Designing an antibody Fv against ribonuclease VapC

The target is ribonuclease VapC from Actinomycetota: MAVTNWLIDKSAYTRLVASPDAQAWVERIERGLVRMSTVTRLQIGYSFRNGPQARSESGAPPLALMPLEYLTPAAEDRAVDVQLQLADRGLHRAPAIPDLLVAAVAEMAGLTVLALDTDFDLIAQVTGQAVERLRR

The starting design pairs heavy-chain and light-chain variable domains: VH: EVKLQESGGGLVQPGGSLKLSCATSGFTISDYLMYWVRQTPEKRLEWVAYIYASIGFIYYPDTVKGRFTISRDNAKNTLYLQMSRLKSEDTAMYYCARMEYGGGLDYWGQGTTVTVSS VL: DIVLTQSPSSLSASLGDTITITCHASQNVRDFFSWYQQKPGNIPKLLIYKASSLQTGVPSRFSGSGSGTGFTLTISSLQPEDIATYYCQQIGITSLTFGGGTKLEIK

The two are predicted to dock like this:
């Protein structure tokens, strides 16, 4: 039986504390089951106020406990292909560009996207990939 | 120069409450993960609360959850621990501490003693 | 919760010796692992963070190693000022645990 692993999006990361399932997600993070793309890691880093905060939080749980999933040429090509398929439906401008990349990384690695952002539901209509919504 | 100073400890009866303060200087507390750690009379070290800077994670071990509340006042650069429904096993020296990059507690205060006895 | 089993609980050694203290974590904690020194009457002092990184101002005769579940603090060329209790620590999100301590005495 395969163990589910997740790729967390920024929308879920920033609201994790407020979720009624927060304790379960924290336990999964501690077990190494929740991964983060380099794209999402950079999005989180964009929000730090200054260097001391950035360094303090980057080296500490929970952020430091999420293994990175790197972009690959295959993931980048897949993101472009998904955008083209969305264009066939007139929807290529609906998802944010980071979300296309995050979804492609998750699809190529067999990871379930953990998110609040509905862009991933739209992308999954094209790809069929697993998406789990963080409960509010 | 980084400094942390705890205050507010004392003798209290079981069921009582205390509020500890940790005045800090030489750094901005909202930029760091801040902790309360206690040392029991048996010299065991136990974490009792922390506050995670940017996304608001606040955690407590089960032994104090629901009884202790960590908070901070960023304008005063001060960390607090509100303790209620105190038990004899809460008797300890209470330290505030700062997490250094990589998960180490690099600066500790001198501590404030809490004694819970009937 | 993650349990840290620190051994030995006490240790007696001679000046100039090299000693090791070990700590076993009940679950994989990667390298989120620290070591502290507490001299009698003093507050704890960070020695090692991230399993093997030496804190500023700590003599190089202290070293840390390990990852996952097994961690070691090594003190070489033991000095009189090394009389202390040593604690290991893991850093999780909901569990930050310390080992039970190792009391070091020097003969």
């Amino acid at each position: 039986m395969a163990v589910t692993n997740w790729l967390i999006d920024k929308s879920a990361y920033t609201r994790l504390v407020a979720s009624p399932d927060a304790q379960a997600w924290v336990e999964r993070i501690e077990r190494g089951l929740v991964r983060m793309s380099t794209v999402t890691r950079l999005q989180i880093g964009y929000s730090f106020r200054n260097g001391p905060q950035a360094r303090s939080e980057s080296g500490a749980p929970p952020l430091a406990l999420m293994p990175l999933e790197y972009l690959t040429p295959a993931a980048e090509d897949r993101a472009v292909d998904v955008q083209l398929q969305l264009a066939d439906r007139g929807l290529h401008r609906a998802p944010a560009i980071p979300d296309l990349l995050v979804a492609a990384v998750a699809e190529m690695a067999g990871l379930t996207v953990l998110a609040l952002d509905t862009d991933f539901d739209l992308i999954a209509q094209v790809t069929g990939q697993a998406v789990e919504r963080l409960r509010r | 120069e980084v400094k942390l100073q705890e205050s507010g400890g004392g003798l209290v009866q079981p069921g009582g409450s205390l509020k500890l303060s940790c005045a800090t200087s030489g750094f901005t507390i909202s930029d760091y993960l801040m902790y309360w750690v206690r040392q029991t009379p048996e010299k065991r070290l136990e974490w009792v609360a922390y506050i995670y800077a940017s996304i608001g994670f606040i955690y407590y071990p089960d032994t104090v959850k629901g009884r202790f509340t960590i908070s901070r006042d960023n304008a005063k650069n001060t960390l607090y621990l509100q303790m209620s429904r105190l038990k004899s096993e809460d008797t300890a020296m209470y330290y505030c501490a700062r997490m250094e990059y990589g998960g180490g507690l690099d600066y500790w205060g001198q501590g404030t003693t809490v004694t819970v006895s009937s | 919760d993650i349990v840290l089993t620190q051994s030995p609980s006490s240790l007696s050694a001679s000046l100039g010796d090299t000693i090791t203290i070990t700590c076993h974590a009940s679950q994989n904690v990667r390298d989120f692992f620290s070591w502290y020194q507490q001299k009698p009457g003093n507050i704890p002092k960070l020695l090692i963070y991230k399993a093997s990184s030496l804190q500023t101002g700590v003599p190089s005769r202290f070293s840390g190693s390990g990852s996952g579940t097994g961690f070691t603090l090594t003190i070489s060329s033991l000095q009189p000022e090394d009389i202390a209790t040593y604690y290991c620590q893991q850093i999780g999100i909901t569990s930050l645990t310390f080992g039970g301590g190792t009391k070091l005495e020097i003969k």

Numbering runs sequentially along each chain. Every structure and outcome here is computed, and none has experimental confirmation.

The starting design sits on a mostly helical surface. Heavy-chain D31 forms a salt bridge with target R49, and heavy-chain S54 hydrogen-bonds to target E57. Light-chain I93 nestles among target V26, I29, E30, P61, P62 and L65, while light-chain R30 reaches the backbone of target L65.

Design 1. Consider heavy-chain F57R with light-chain T94M, which are predicted to worsen binding greatly. The model cannot place this variant reliably, so only the old contacts offer clues. Arginine puts a charge where phenylalanine lies against target V17 and P62, and methionine lacks the hydroxyl that bonds to target E30. Neither is kept.

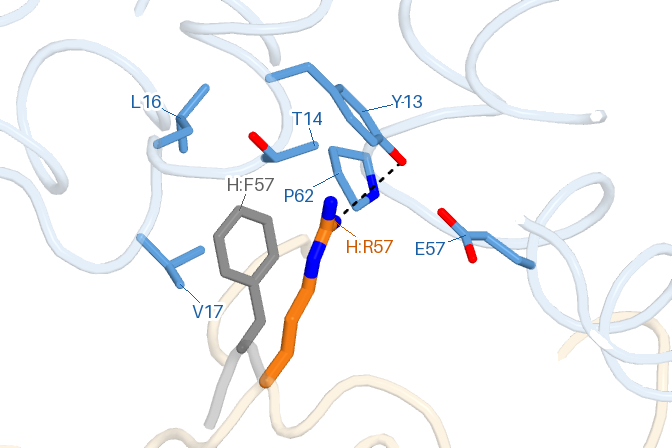
Heavy-chain F57R is shown near target V17, E57 and P62, with the old side chain gray, the new one orange and target residues blue. Only one of the repeated predictions is pictured each time, with dashes for its possible hydrogen bonds; the text goes by what most predictions agree on, which may be fewer bonds.

Design 2. For heavy-chain E100D with light-chain G92N, the prediction is improved binding, and this becomes the running best. Neither acid at position 100 holds a steady target contact. Asparagine hydrogen-bonds to and rests against target E30, which glycine only grazes, making it the likelier contributor.

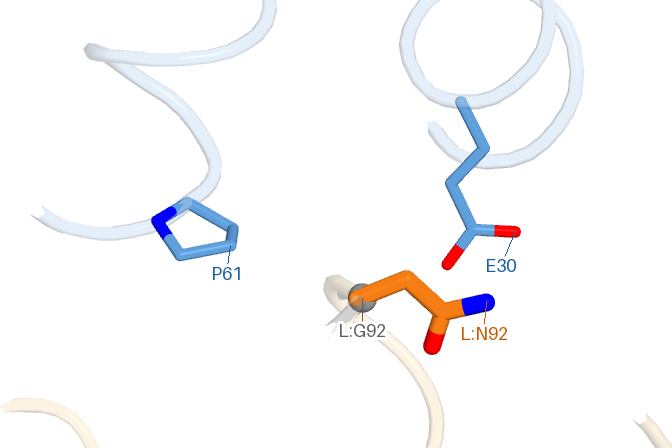
Light-chain G92N is shown beside target E30 and P61.

Design 3. Per the model, heavy-chain I55L with light-chain T94S probably enhances recognition of the target, and both carry forward. Leucine keeps target Y13 and P62 and exchanges V17 for E57, while serine preserves both hydrogen bonds to target E30. Heavy-chain Y52 leaves target P61 and P62 and bonds to E57, a rearrangement that may explain the gain.

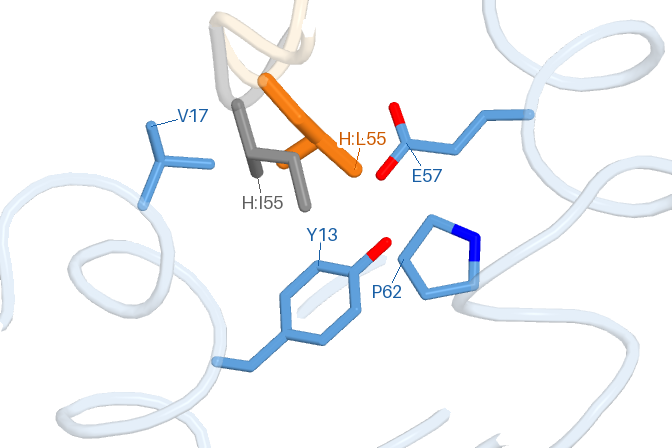
Heavy-chain I55L is shown among target Y13, V17, E57 and P62.

Design 4. If the binder undergoes heavy-chain Y32F and G56N, the complex is expected to form about as readily, so the running best stands. Phenylalanine retains target S56 but loses P52, and asparagine, like glycine, only brushes target V17. The tyrosine hydroxyl appears dispensable.

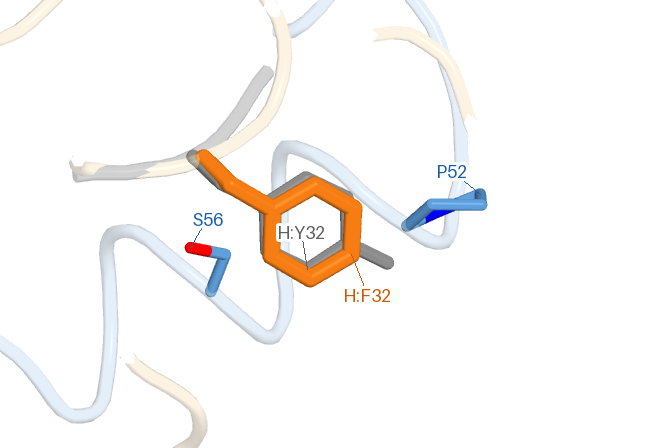
Heavy-chain Y32F is shown with target P52 and S56.

Design 5. Consider light-chain R30K and N92R, which sharply worsen predicted binding and are discarded. Light-chain R30 hydrogen-bonds to the backbone of target I29, E30 and L65, whereas lysine merely skims L65. The new arginine at 92 bonds to the backbone of target E30, apparently without compensating. Arginine's broad, branched tip may bridge backbone oxygens from position 30 in a way lysine cannot.

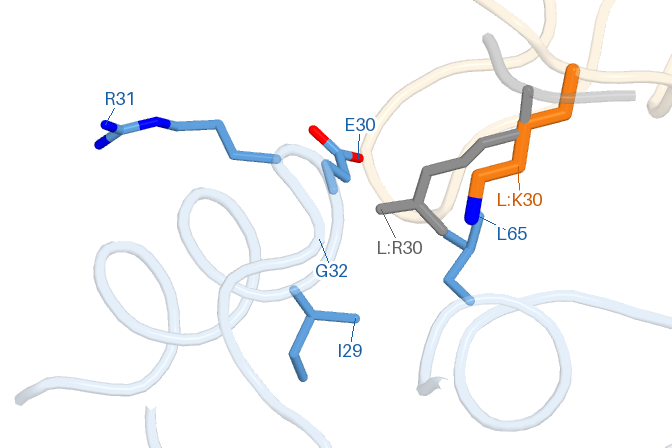
Light-chain R30K is shown near target I29, E30 and L65.

Design 6. For heavy-chain F57S with light-chain I93L, computed binding is weaker than in the running best, which stays. Serine keeps target V17 but loses the ring's contacts with L16 and P62, and neighboring heavy-chain L55 loses target Y13 and P62. Leucine at 93 gives up only target L65. Thinner hydrophobic packing is a plausible cause.

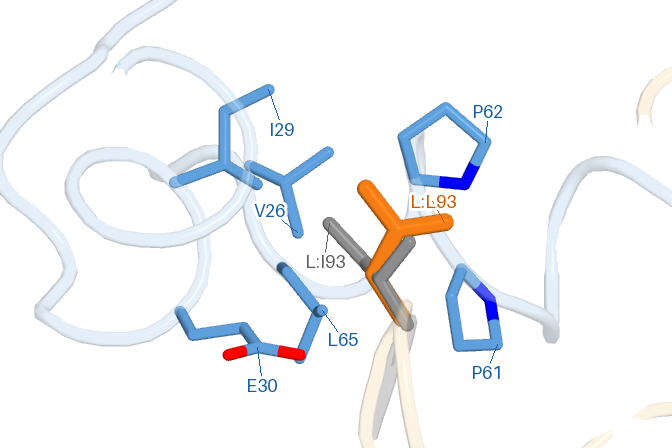
Light-chain I93L is shown among target V26, I29, E30, P61, P62 and L65.

Design 7. Per the model, light-chain R30H with N92S probably impairs recognition, and the pair is dropped. Histidine still lies against target L65 but bonds to the backbone only at E30, while serine also hydrogen-bonds to target E30. The loss again suggests that arginine's reach matters, although position 92 changes both times.

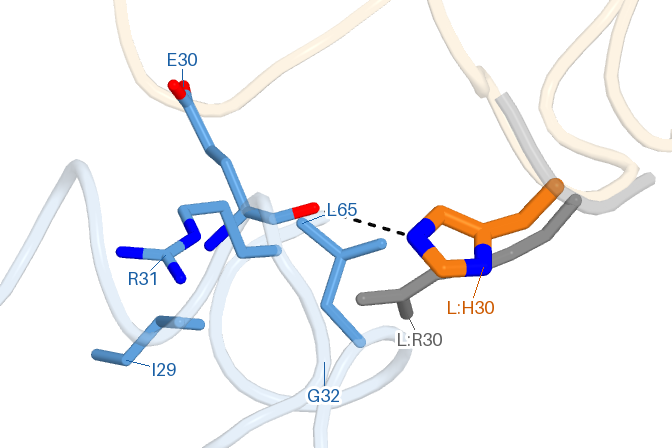
Light-chain R30H is shown near target I29, E30 and L65.

Design 8. If the binder takes heavy-chain Y32R and light-chain I93L, the complex is predicted to form about as readily, and neither is adopted. Arginine loses target P52 and scarcely reaches S56, and leucine again loses only target L65. Since leucine is tolerated here, heavy-chain F57S becomes the likelier cause of the decline in design 6.

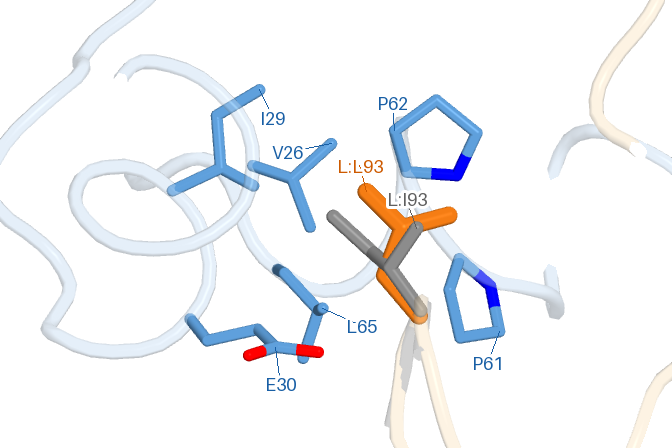
Light-chain I93L is shown with target V26, I29, E30, P61, P62 and L65.

Design 9. Consider heavy-chain D31E and Y52E, which tend to leave modelled binding alone and are not retained. Glutamate at 31 loses the salt bridge to target R49 but keeps N50, Q53 and S56. Glutamate at 52 replaces a hydrogen bond to target E57 with a nearby like charge, while gaining P62. The contacts do not readily explain why this costs so little.

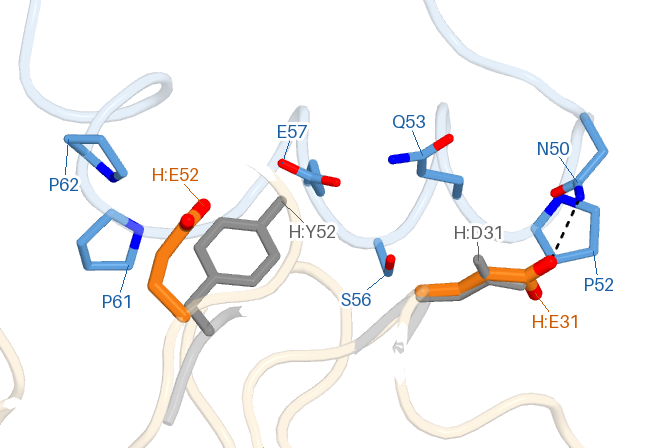
Heavy-chain D31E and Y52E are shown near target N50, Q53, S56, E57 and P62.

Design 10. For heavy-chain S30K and F57Y, predicted binding is essentially unchanged, and the running best remains. Lysine brings a positive charge near target R49, which serine only grazes. Tyrosine preserves the contacts with target L16, V17 and P62, suggesting that either aromatic ring suits this nonpolar patch.

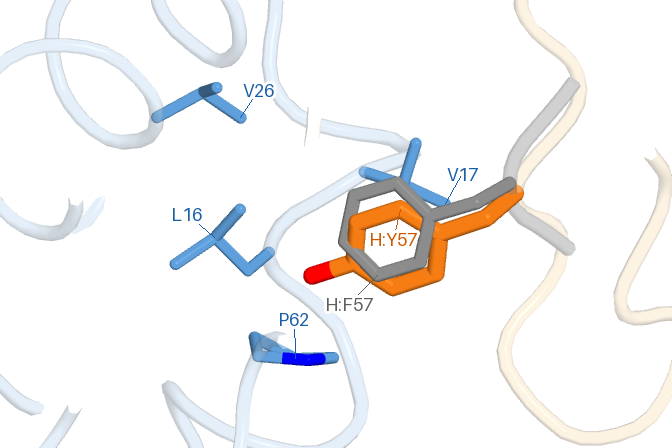
Heavy-chain F57Y is shown beside target L16, V17, V26 and P62.

Design 11. Per the model, heavy-chain L33N with Y52Q probably enhances recognition, giving a new running best. Asparagine replaces leucine's glancing contacts with a hydrogen bond to the backbone of target P61. Glutamine keeps the bond to target E57 and adds packing against P62, and heavy-chain S30 bonds to target R49. Neutral amides seem well matched to these hydrogen-bond partners, though their separate effects are unknown.

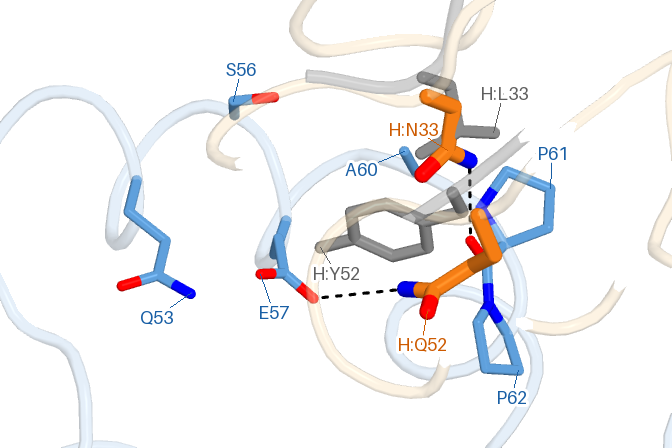
Heavy-chain Y52Q and L33N are shown with target E57, A60, P61 and P62.

Design 12. If the binder undergoes light-chain F32L and I91V, the complex is expected to form more readily, and both are kept. Leucine holds target A64 and L65 and adds P61. Valine settles against the same proline, which isoleucine had come to touch only lightly. Smaller nonpolar side chains may fit more snugly here.

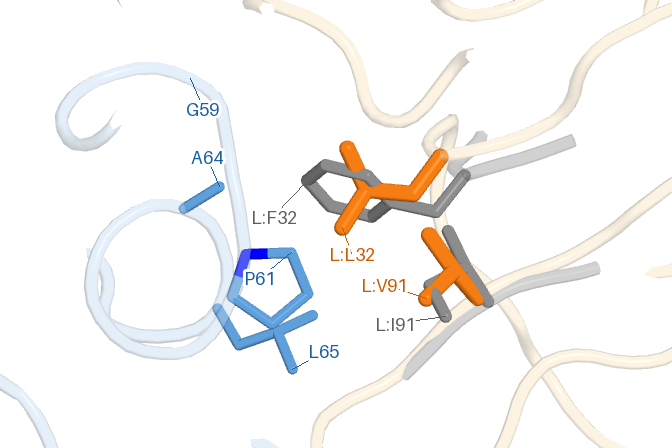
Light-chain F32L and I91V are shown around target G59, P61, A64 and L65.

Design 13. Consider heavy-chain D100L with light-chain I93Y, which are predicted to worsen binding greatly and are set aside. Position 100 remains peripheral. Tyrosine loses isoleucine's packing with target V26, I29, E30 and P62 and its backbone hydrogen bond to E30, leaving a faint touch on L65. Heavy-chain contacts shift too, suggesting that the ring is too bulky and displaces the binder.

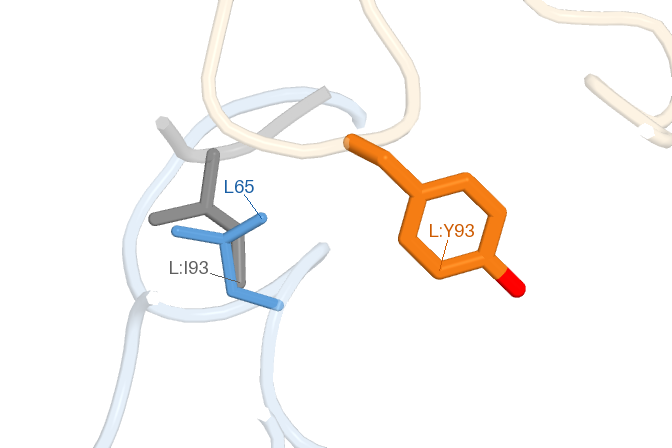
Light-chain I93Y is shown near target L65, with the old binder laid onto the new pose.

Design 14. For heavy-chain S30N and Y101S, computed binding roughly matches the running best, which is retained. Asparagine loses the hydrogen bond to target R49. Serine trades the ring's packing against target S58 and G59 for a bond to the backbone of R55, perhaps an even exchange.

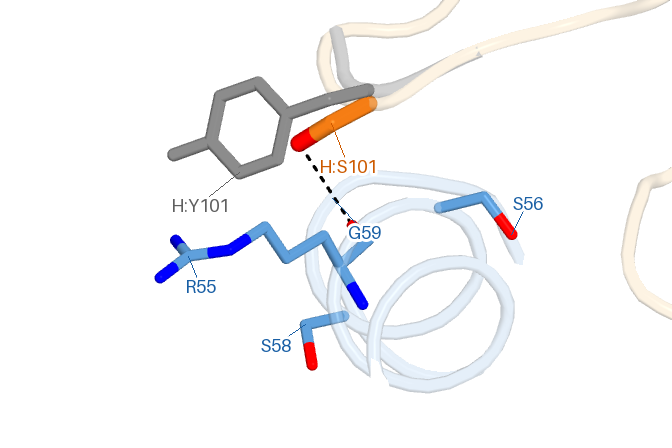
Heavy-chain Y101S is shown beside target R55, S56, S58 and G59.

Design 15. Per the model, heavy-chain D31N with D100E probably leaves recognition intact, and neither carries forward. Asparagine replaces the salt bridge to target R49 with a hydrogen bond and keeps its other partners, while glutamate leans on target S56. As in design 9, the salt bridge appears optional.

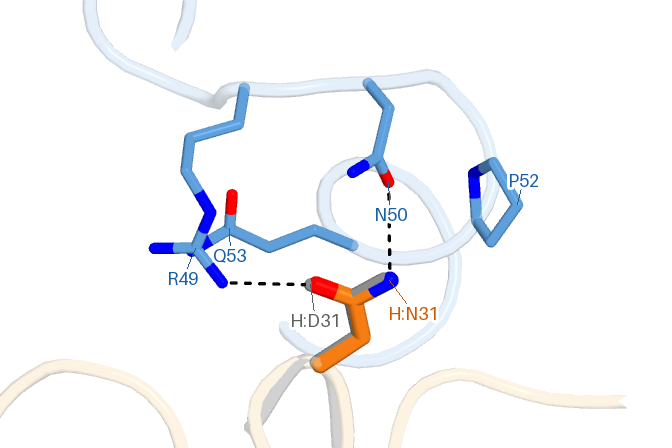
Heavy-chain D31N is shown with target R49, N50, P52 and Q53.

Design 16. If the binder takes heavy-chain G102S and light-chain N92F, the complex is predicted to form far less readily, and both are rejected. No dependable arrangement emerges. Serine might disturb glycine's backbone-to-backbone hydrogen bond with target G59, or phenylalanine might crowd the charged target E30; the effects cannot be separated.

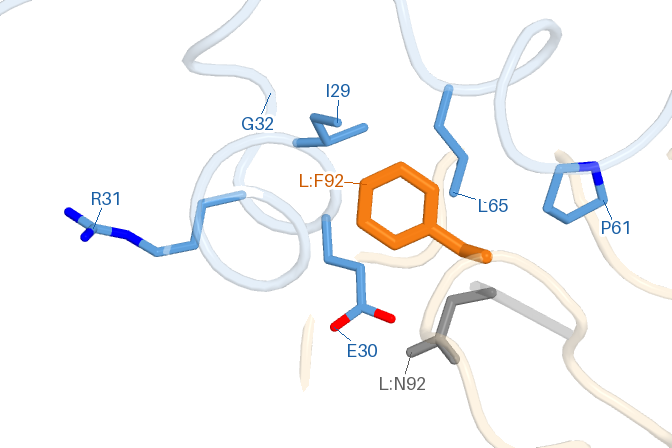
Light-chain N92F is shown near target I29, E30, P61 and L65, with the variant laid onto the earlier design's pose.

The overall best is design 12, predicted to bind far better than the start, with a confidently modelled interface. It carries heavy-chain L33N, Y52Q, I55L and E100D, and light-chain F32L, I91V, G92N and T94S.

Its sequence is: VH: EVKLQESGGGLVQPGGSLKLSCATSGFTISDYNMYWVRQTPEKRLEWVAYIQASLGFIYYPDTVKGRFTISRDNAKNTLYLQMSRLKSEDTAMYYCARMDYGGGLDYWGQGTTVTVSS VL: DIVLTQSPSSLSASLGDTITITCHASQNVRDLFSWYQQKPGNIPKLLIYKASSLQTGVPSRFSGSGSGTGFTLTISSLQPEDIATYYCQQVNISSLTFGGGTKLEIK

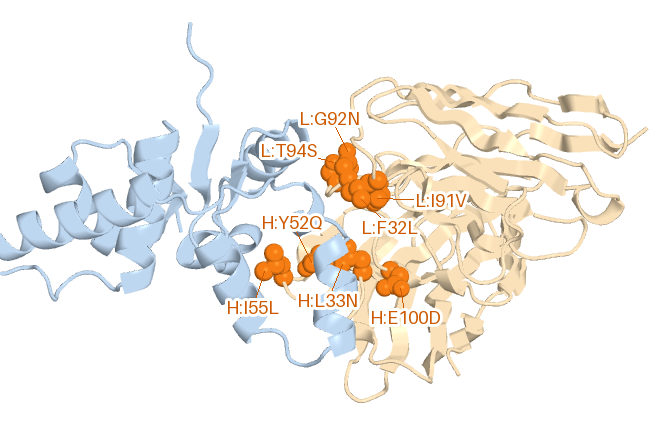
The whole final complex is shown with the target pale blue, the binder pale orange and side chains that differ from the start as orange spheres.

Because substitutions come in pairs, the lessons for single positions are inferences. On the light chain, the predictions favor arginine at 30 to reach the target backbone, isoleucine or leucine at 93 against target V26, I29 and P62, and compact aliphatic residues at 32 and 91 around target P61. Light-chain N92 and S94 supply small polar partners for target E30.

On the heavy chain, the predictions favor amides at 33 and 52 for the target P61 backbone and E57, leucine at 55 against target Y13, and an aromatic ring at 57 over target L16 and V17. Heavy-chain 30, 31, 32 and 101 appear tolerant, while glycine is the safer choice at 102. The predictions argue against bulky residues at light-chain 92, tyrosine at light-chain 93, losing the hydroxyl at light-chain 94, replacing light-chain R30, and small or charged residues at heavy-chain 57.